Side-chain changes in an antibody Fv modelled against a Xanthomonas DUF6968 protein

An arginine stands out on the surface that this antibody Fv covers on its target, a DUF6968 domain-containing protein from Xanthomonas. It projects from a strand and meets both antibody chains, packing against CDR-H3 and pairing with an aspartate of CDR-L1.

Target sequence: MTSIPIGDVFAQRELEFRGGDGSKQTVVVCLGKPVRDGDGPWRCPYLIEGASFRRQFWAVGEDSMQALVLAQKTVAVELEVLGKDRGGLFTWYGDTNLGLA

Starting design: VH: QVQLQQSGPRLVRPSQTLSLTCAISGDSISSFLNFWSWIRQSPSRGLEWLGRTFYQVKWYNEYAVSVKSRITVNPDTSRNQFTLQLNSVTPEDTALYYCARIKQVVWLPDPAYWGQGTLVTVSS VL: QSALTQPASVSGSPGQSITISCTGTSSDIGFFNDVTWYQQHPDKAPKVLLYYVSKRASGVSSRFSGSKSGNTASLTISGLQAEDQADYHCSSVGITDGMVFGGGTKLTVL

Predicted structure:
């Protein structure tokens, strides 16, 4: 099963995104509880959601802690690329260090 | 700038193993957040994802349910390439085989890059 | 058969608009925004037209647009031209497979 819902939000962070067009929106990053399907690896679902975009996927690790760490690192990469794609900038409490990896 | 160059035999006998190689230039197979994939195309089945290898904490493999019992996809980091092995082939495995790099980050431009294709015929 | 459903063929005249549908389920198209559209001319590998539902790949004309509603993604080609005659494929993350495709749509320009 590849579509892993967030479930109960395990952890979240609220960011501000200022687009290249001057638009401003709140973007929420959510991490779900890592899950394991049978004897396979652990998957940590994540969601990046704002008014104009939504990305839900997962990161893989050998245990739940590793999957959780890799989910944060993967989200950090996704946000960096999204910022470049939209010509904009993410901040957390006004800081460009989002505290995610 | 990335290029995927395929190689391998074009004729394979039934019950034997089909083996193909995808050599990567202009990027590293170890580059982060990439799915190194095999896809085939035939008139009867169209495009069909076969499987992939990818690295997060170690190399993982995922295979299509339809071929899971017969397929292996292996990375070779020292040669910057990855391979497909499909065991116990039948004429139904005759197809045009592609390797591809599929990016995990959906915002990136050019999210899918395909090799040139290799037509493999399974026949006596 | 194909995990995603596309019409087998569509036709249109130069200058018209056409739309090709790609229908899946709430566990693939409805869950992910990883919808990709490929154009494939005879004897060539598929080439990305659109990704992330509606983003155009580099060099792709603005005549190509995409959308998604519920479990159905759509490719629209406006101002149809002769060179648009090709096969068109959609893809998504599948329910169990990492990637699944539609059966393909042959577009004929009359």
């Amino acid at each position: 099963m590849t579509s892993i819902p967030i479930g109960d939000v395990f952890a979240q962070r609220e960011l501000e995104f200022r687009g290249g067009d001057g638009s401003k929106q709140t973007v929420v990053v959510c991490l779900g509880k890592p899950v394991r399907d049978g004897d396979g690896p652990w998957r940590c679902p994540y969601l990046i959601e704002g008014a104009s975009f939504r990305r839900q996927f997962w990161a893989v690790g050998e245990d739940s802690m590793q999957a959780l760490v890799l989910a944060q690192k993967t989200v950090a990469v996704e946000l960096e690329v999204l910022g470049k794609d939209r010509g904009g900038l993410f901040t957390w409490y006004g800081d460009t260090n989002l505290g995610l990896a | 700038q990335v290029q995927l160059q395929q190689s391998g035999p074009r004729l394979v006998r039934p019950s034997q193993t089909l083996s193909l190689t995808c050599a990567i230039s202009g990027d590293s197979i170890s580059s982060f957040l990439n799915f190194w994939s095999w896809i085939r195309q035939s008139p009867s089945r169209g495009l069909e994802w076969l499987g992939r290898t990818f690295y997060q904490v170690k190399w993982y493999n995922e295979y299509a349910v339809s071929v899971k019992s017969r397929i292996t996809v292996n990375p070779d980091t020292s040669r910057n390439q990855f391979t497909l092995q499909l065991n116990s082939v039948t004429p139904e495995d005759t197809a045009l085989y592609y390797c591809a790099r599929i990016k995990q980050v959906v915002w990136l431009p050019d999210p899918a890059y395909w090799g040139q294709g290799t037509l493999v015929t399974v026949s006596s | 058969q194909s995990a995603l459903t596309q019409p087998a063929s569509v036709s249109g005249s130069p200058g018209q608009s056409i739309t090709i549908s790609c229908t899946g389920t709430s566990s693939d198209i409805g869950f992910f925004n990883d919808v990709t559209w490929y154009q494939q001319h005879p004897d060539k590998a598929p080439k990305v037209l659109l990704y992330y539902v509606s983003k155009r790949a580099s060099g792709v004309s603005s005549r190509f647009s995409g959308s998604k509603s519920g479990n159905t993604a759509s490719l629209t080609i406006s101002g149809l031209q002769a060179e648009d005659q090709a096969d068109y494929h959609c893809s998504s993350v599948g329910i169990t497979d990492g990637m699944v495709f539609g059966g393909g749509t042959k577009l004929t320009v009359l």

Binder residues are labelled heavy or light and numbered sequentially along each chain. The arginine is target R55, and the site extends from its strand to a neighbouring helix and the target's N-terminal loop. All structures and binding outcomes here are computational predictions, not measurements. Each variant is made from and compared with the reference, the best design so far, which is initially the starting design.

Variant 1. Light F31H changes a CDR-L1 phenylalanine that rests on target S3, I4, P5 and Q56 and hydrogen-bonds through its backbone to target R54. Predicted binding is essentially unchanged, and the reference stays. Histidine keeps the backbone bond and trades the packing for a hydrogen bond to target Q56, while heavy F35 and F54 reach target W58. These gains may offset the loss.

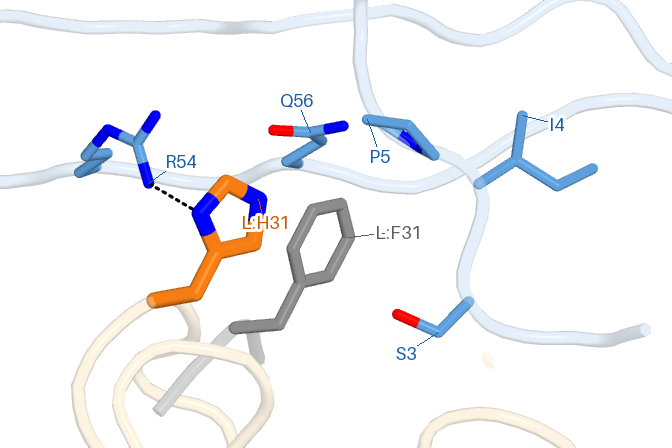
Light F31H, with the old side chain in gray, the new one in orange, and target S3, I4, P5, R54 and Q56 in blue. Dashes in these pictures mark polar contacts in a single prediction; only those that persist from model to model count as bonds in the text.

Variant 2. Heavy Y60N is combined with light F32M/I95E. Heavy Y60 lies against target P41 and V60 and hydrogen-bonds to target E62, light F32 touches target S3 and F57, and light I95 contacts target M1 and T2. Predicted affinity falls sharply. No reliable binding arrangement emerges, so the loss cannot be traced to a particular change.

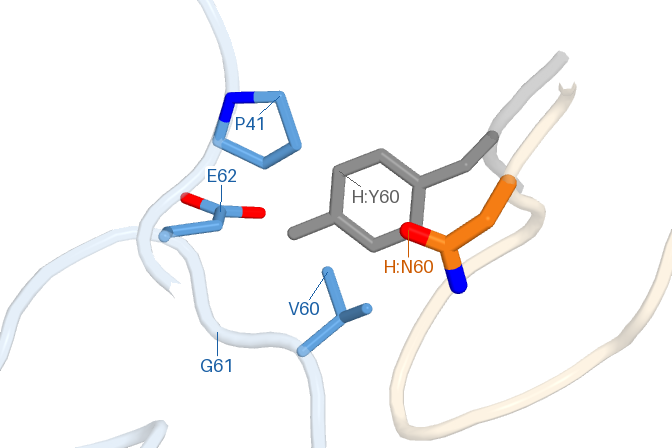
Heavy Y60N beside target P41, V60, G61 and E62.

Variant 3. Light F31N replaces the ring lying on target S3, I4, P5 and Q56 with a small amide. Predicted binding is improved, and this variant becomes the reference. Asparagine retains only the backbone bond to target R54, while heavy F35 and F54 gain target W58 and light F32 gains target Q56. The ring appears dispensable, but histidine also brings the W58 contacts, so these do not explain asparagine's advantage.

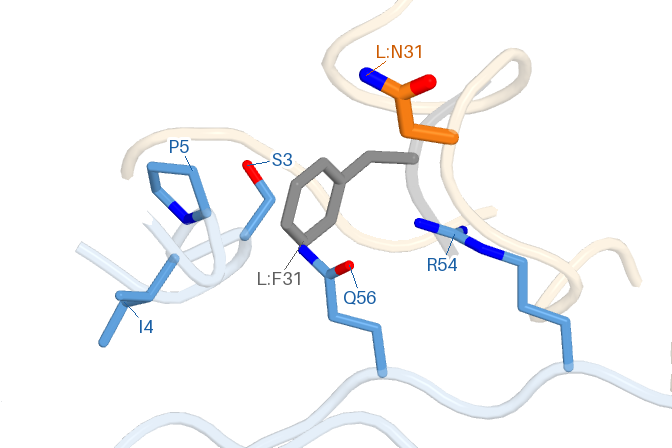
Light F31N with target S3, I4, P5, R54 and Q56.

Variant 4. Heavy N34D puts a negative charge at a CDR-H1 position that has no persistent target contact. The change is predicted to be harmless but is not kept. Aspartate likewise stays clear of the target, and the contacts gained by heavy L33 and Q104 bring no evident benefit.

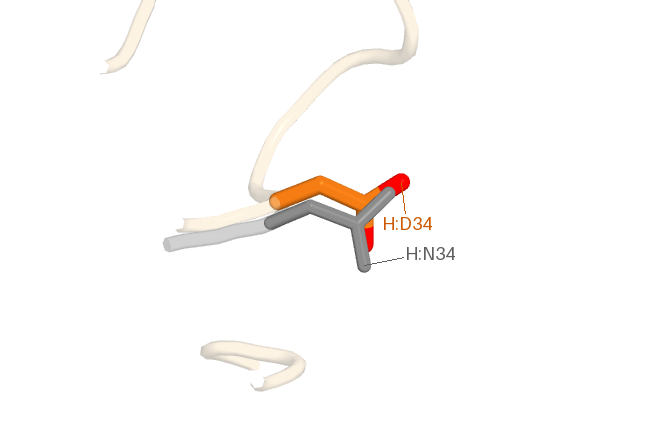
Heavy N34D, with no target residue near enough to draw.

Variant 5. Heavy W107H alters the CDR-H3 tryptophan that sits against target R55, V81 and L82 and hydrogen-bonds to the backbone of target E78. It is expected to hurt. Histidine touches target F53, V81 and L82 and bonds to E78, but leaves R55, and heavy V105 loses target V81. The smaller ring probably spans the space between strand and helix less well.

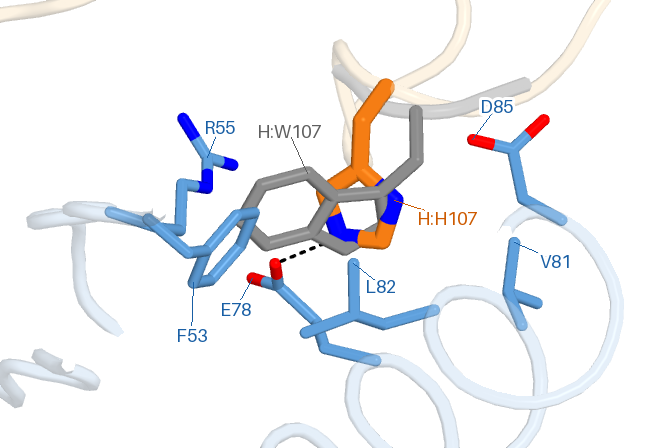
Heavy W107H among target F53, R55, E78, V81 and L82.

Variant 6. Heavy W59F shrinks a CDR-H2 aromatic residue that makes no lasting contact with the target. Predicted affinity holds about level, and the reference is retained. Phenylalanine also remains outside the interface, and heavy V57 parts from target L70 at little apparent cost.

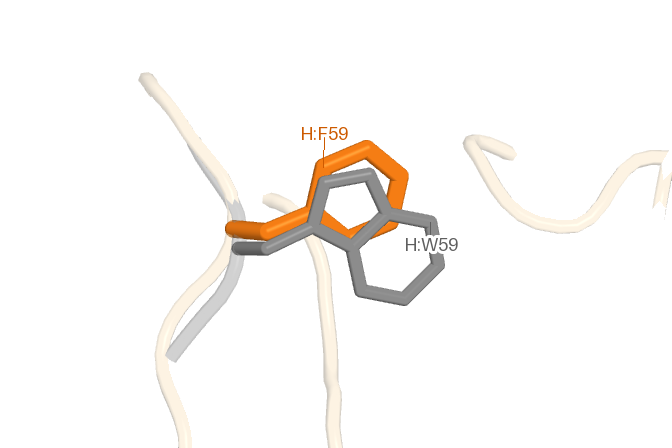
Heavy W59F, with no target residue in drawing range.

Variant 7. Light M99I exchanges a CDR-L3 methionine, which has no regular partner on the target, for a branched side chain. Predicted binding is about the same, so the reference stands. No contacts appear or disappear, consistent with a conservative swap away from the interface.

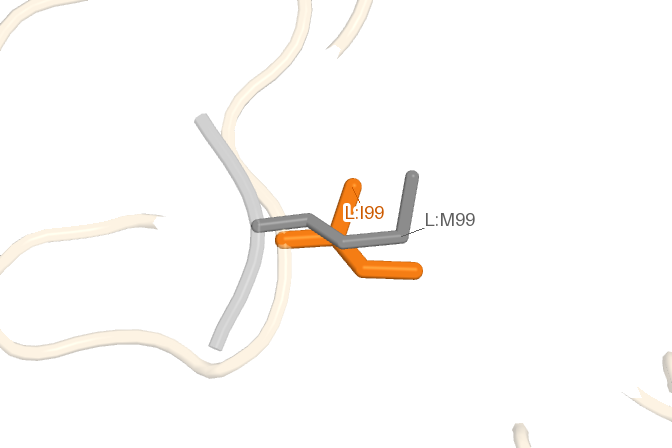
Light M99I, with no target residue close enough to show.

Variant 8. Heavy W107K substitutes lysine for the tryptophan lodged among target R55, E78, V81 and L82. The change is predicted to be very harmful. The complex cannot be modelled with confidence. A flexible, positive side chain is plausibly a poor replacement for a broad ring beside an arginine and a hydrophobic helix face.

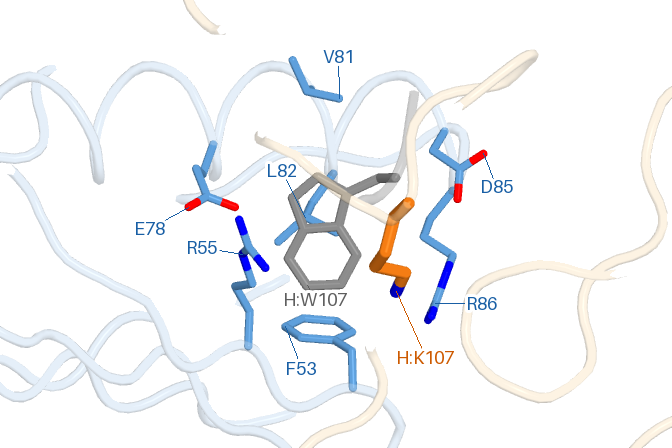
Heavy W107K near target R55, E78, V81, L82 and R86.

Variant 9. Heavy F35W enlarges the CDR-H1 ring that meets target F57 and W58. Predicted affinity falls. Tryptophan keeps target F57, but both it and heavy F54 lose target W58, and light S27 and V93 lose target S3. Although light F32 picks up W58, the extra bulk seems to disturb a closely fitted aromatic cluster.

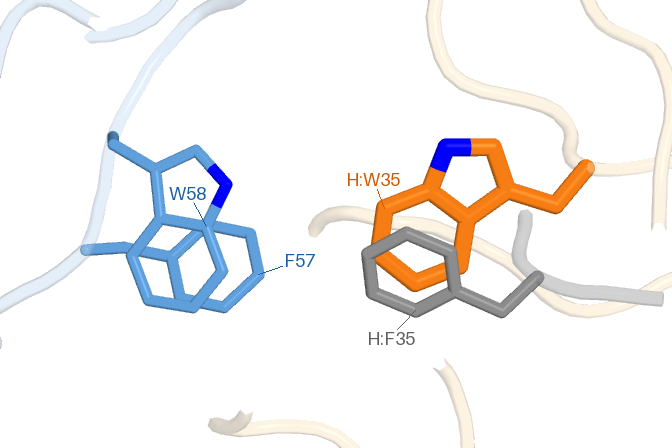
Heavy F35W next to target F57 and W58.

Variant 10. Heavy F54L removes the CDR-H2 ring that covers target W58 and V60. Predicted binding is greatly reduced. Leucine only grazes target V60 and no longer reaches W58, which suggests that this stretch of strand calls for the length and flat face of a ring as well as hydrophobicity.

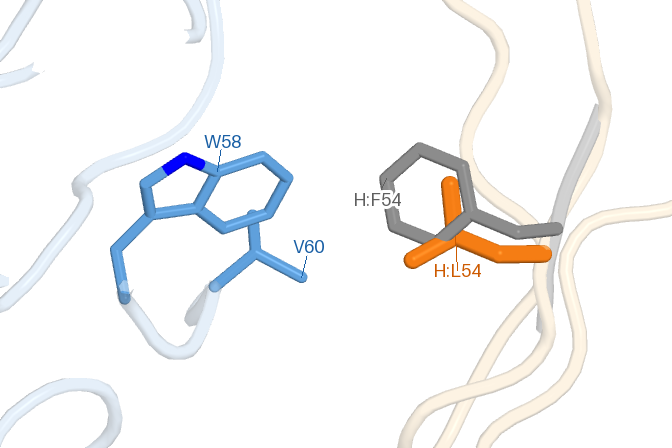
Heavy F54L with target W58 and V60.

Variant 11. Light Y52R changes a CDR-L2 tyrosine that hydrogen-bonds to the backbone of target R54. This is expected to hurt badly. Arginine gives up that bond and sits close to target R86, while heavy W107 loses its bond to the target E78 backbone. Repulsion between the positive charges probably compounds the lost hydrogen bonding.

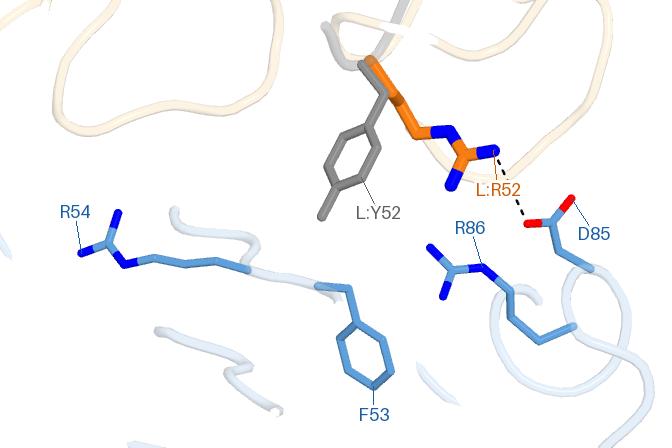
Light Y52R beside target F53, R54, D85 and R86.

Variant 12. Heavy Q56N accompanies light V35L/V93E. Heavy Q56 leans on target V60 and bonds to its backbone, light V93 touches target S3, and light V35 has no stable target contact. Together the changes are predicted to be very harmful. The Fv finds no dependable placement. A shortened amide or a new charge near the target's N-terminus could contribute, but no change is isolated.

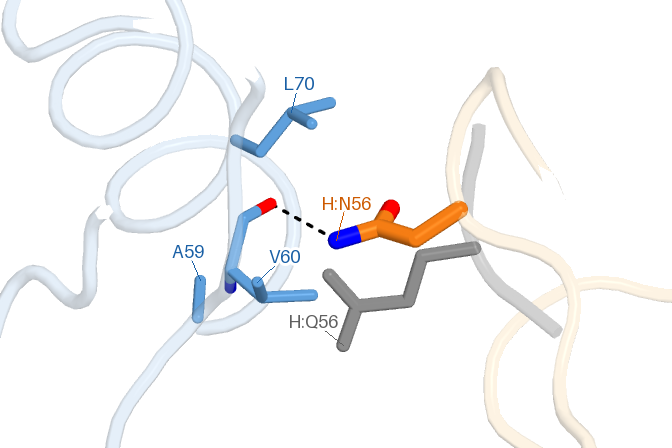
Heavy Q56N near target A59, V60 and L70.

Variant 13. Heavy W107V puts a small hydrophobic residue in place of the ring contacting target R55, E78, V81 and L82. Predicted affinity falls steeply. Valine reaches only target L82 and has no side-chain hydrogen-bond donor. Taken with histidine and lysine, this points to a need for a large aromatic surface here.

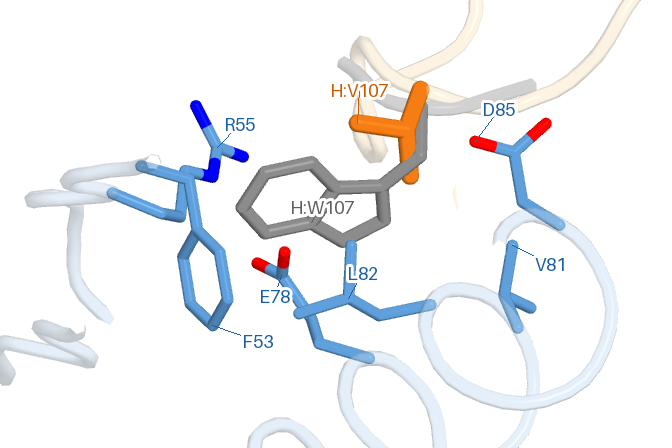
Heavy W107V among target F53, R55, E78, V81 and L82.

Variant 14. Heavy Q104Y alters a CDR-H3 glutamine whose backbone hydrogen-bonds to target R55. Predicted binding is reduced. Tyrosine preserves that bond and adds packing against target F57, but heavy W107 loses its bond to the target E78 backbone. The ring may gain its contact at the expense of how the loop is seated.

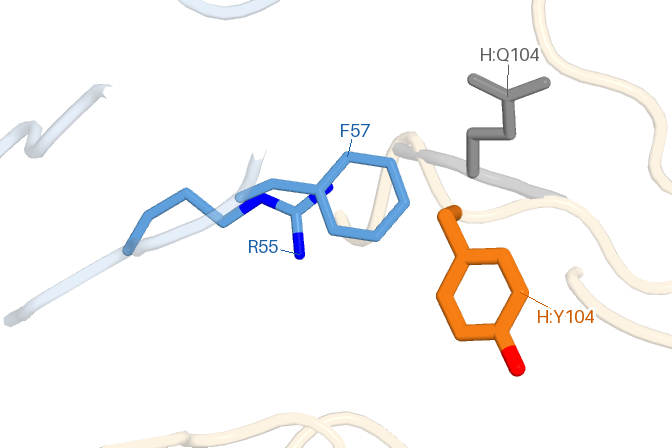
Heavy Q104Y with target R55 and F57.

Variant 15. Heavy V106Q is joined by light D34W/D97N. Heavy V106 packs against target R55, light D34 forms a salt bridge with the same arginine, and the backbone of light D97 bonds to target T2. The combination is expected to hurt severely. It yields no trustworthy model of the complex. Depriving R55 of its acidic partner is a plausible cause, though the individual effects cannot be separated.

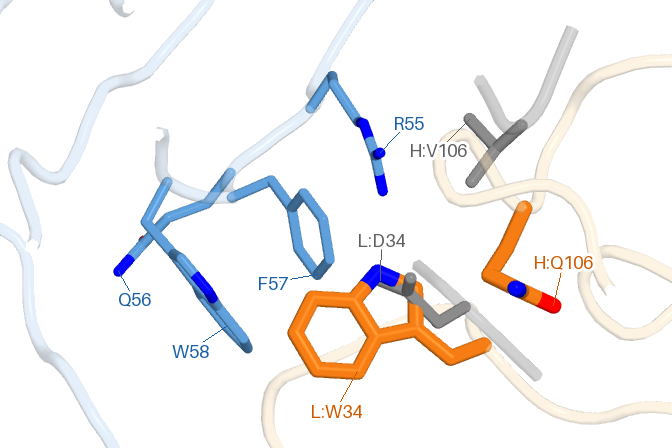
Light D34W and heavy V106Q beside target R55, Q56, F57 and W58.

Variant 16. Heavy R52K/V105H is paired with light T96Y. Heavy V105 rests on target E78 and V81, whereas heavy R52 only brushes target T2 and W58, and light T96 skims target M1 and T2. Predicted binding is strongly reduced. Histidine keeps only E78, neither the lysine nor the tyrosine holds a contact, and the Fv shifts, shedding packing on target W58 and V60. The shift may underlie the loss, but which change drives it is unclear.

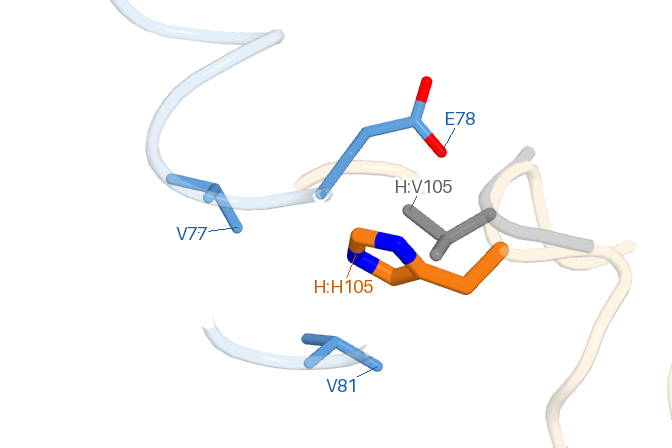
Heavy V105H next to target V77, E78 and V81.

Variant 17. Heavy W59F/K103H is combined with light M99I, at CDR-H2, CDR-H3 and CDR-L3 positions that all lack persistent target contacts. Predicted affinity rises substantially, and this variant becomes the reference. The new residues also stay off the target, but heavy Q104 now hydrogen-bonds to target Y46 and packs against target F57. Heavy L33 gains target T74, and heavy V57 loses target L70. The effect is probably indirect. Since W59F and M99I are each neutral alone, K103H may reposition its neighbour Q104, but it is not tested singly and the benefit may require the combination.

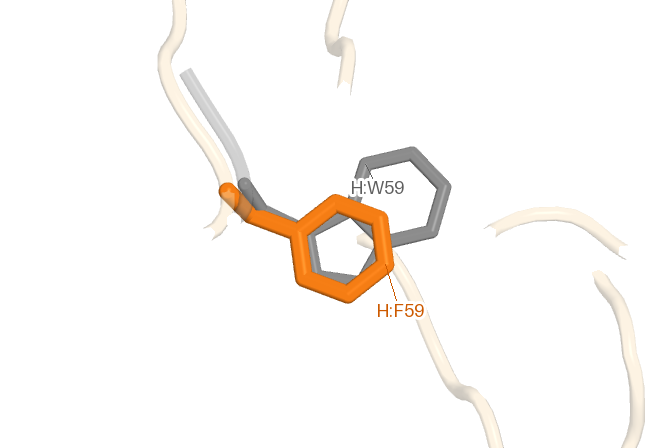
Heavy W59F, with no target residue near enough to include.

Variant 18. Heavy Y60L replaces the CDR-H2 tyrosine that lies across target P41, V60 and E62 and hydrogen-bonds to that glutamate. The change is predicted to be harmful. Leucine holds only target V60, heavy F35 and F54 lose target W58, and heavy Q56 loses its bond to the V60 backbone. Contacts gained elsewhere apparently cannot make up for the ring and its hydroxyl.

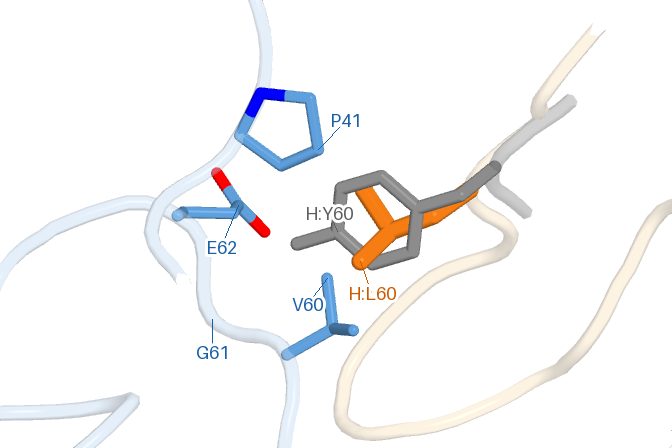
Heavy Y60L with target P41, V60, G61 and E62.

The best design overall is variant 17, which carries heavy W59F/K103H and light F31N/M99I. Its predicted binding is greatly improved over the starting design, and its interface is modelled with confidence.

Final design: VH: QVQLQQSGPRLVRPSQTLSLTCAISGDSISSFLNFWSWIRQSPSRGLEWLGRTFYQVKFYNEYAVSVKSRITVNPDTSRNQFTLQLNSVTPEDTALYYCARIHQVVWLPDPAYWGQGTLVTVSS VL: QSALTQPASVSGSPGQSITISCTGTSSDIGNFNDVTWYQQHPDKAPKVLLYYVSKRASGVSSRFSGSKSGNTASLTISGLQAEDQADYHCSSVGITDGIVFGGGTKLTVL

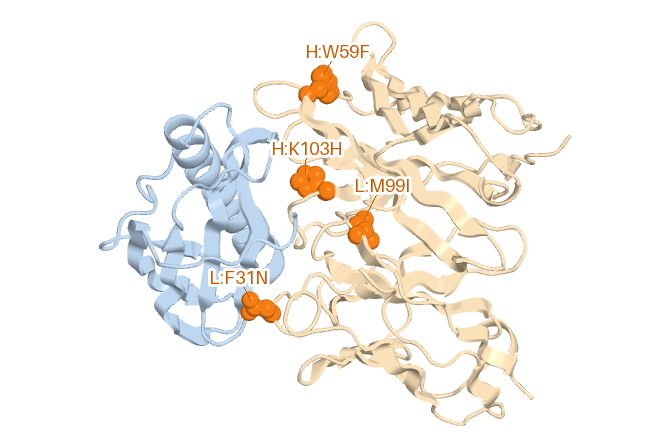
The whole final complex, with the target in pale blue, the binder in pale orange, and side chains that differ from the start as orange spheres.

The predictions favor a binder that meets this target with well-fitted aromatic side chains. Heavy 107 is best as tryptophan, bridging target F53 and R55 to the helix around E78, V81 and L82. Phenylalanines at heavy 35 and 54 cover target F57, W58 and V60, while tyrosines at heavy 60 and light 52 hydrogen-bond to target E62 and the R54 backbone, respectively. Heavy 104 does better as glutamine than as tyrosine. The models also support an acid at light 34 for target R55, valines at heavy 105 and 106, and glutamine at heavy 56, although these positions are changed only in combinations.

The predictions disfavor smaller side chains at heavy 54, 60 and 107, added bulk at heavy 35 and 104, and new positive charge near target R55 or R86. The computed gains come from leaving these anchors intact, placing a small amide at light 31, and jointly adjusting loop residues that do not themselves touch the target.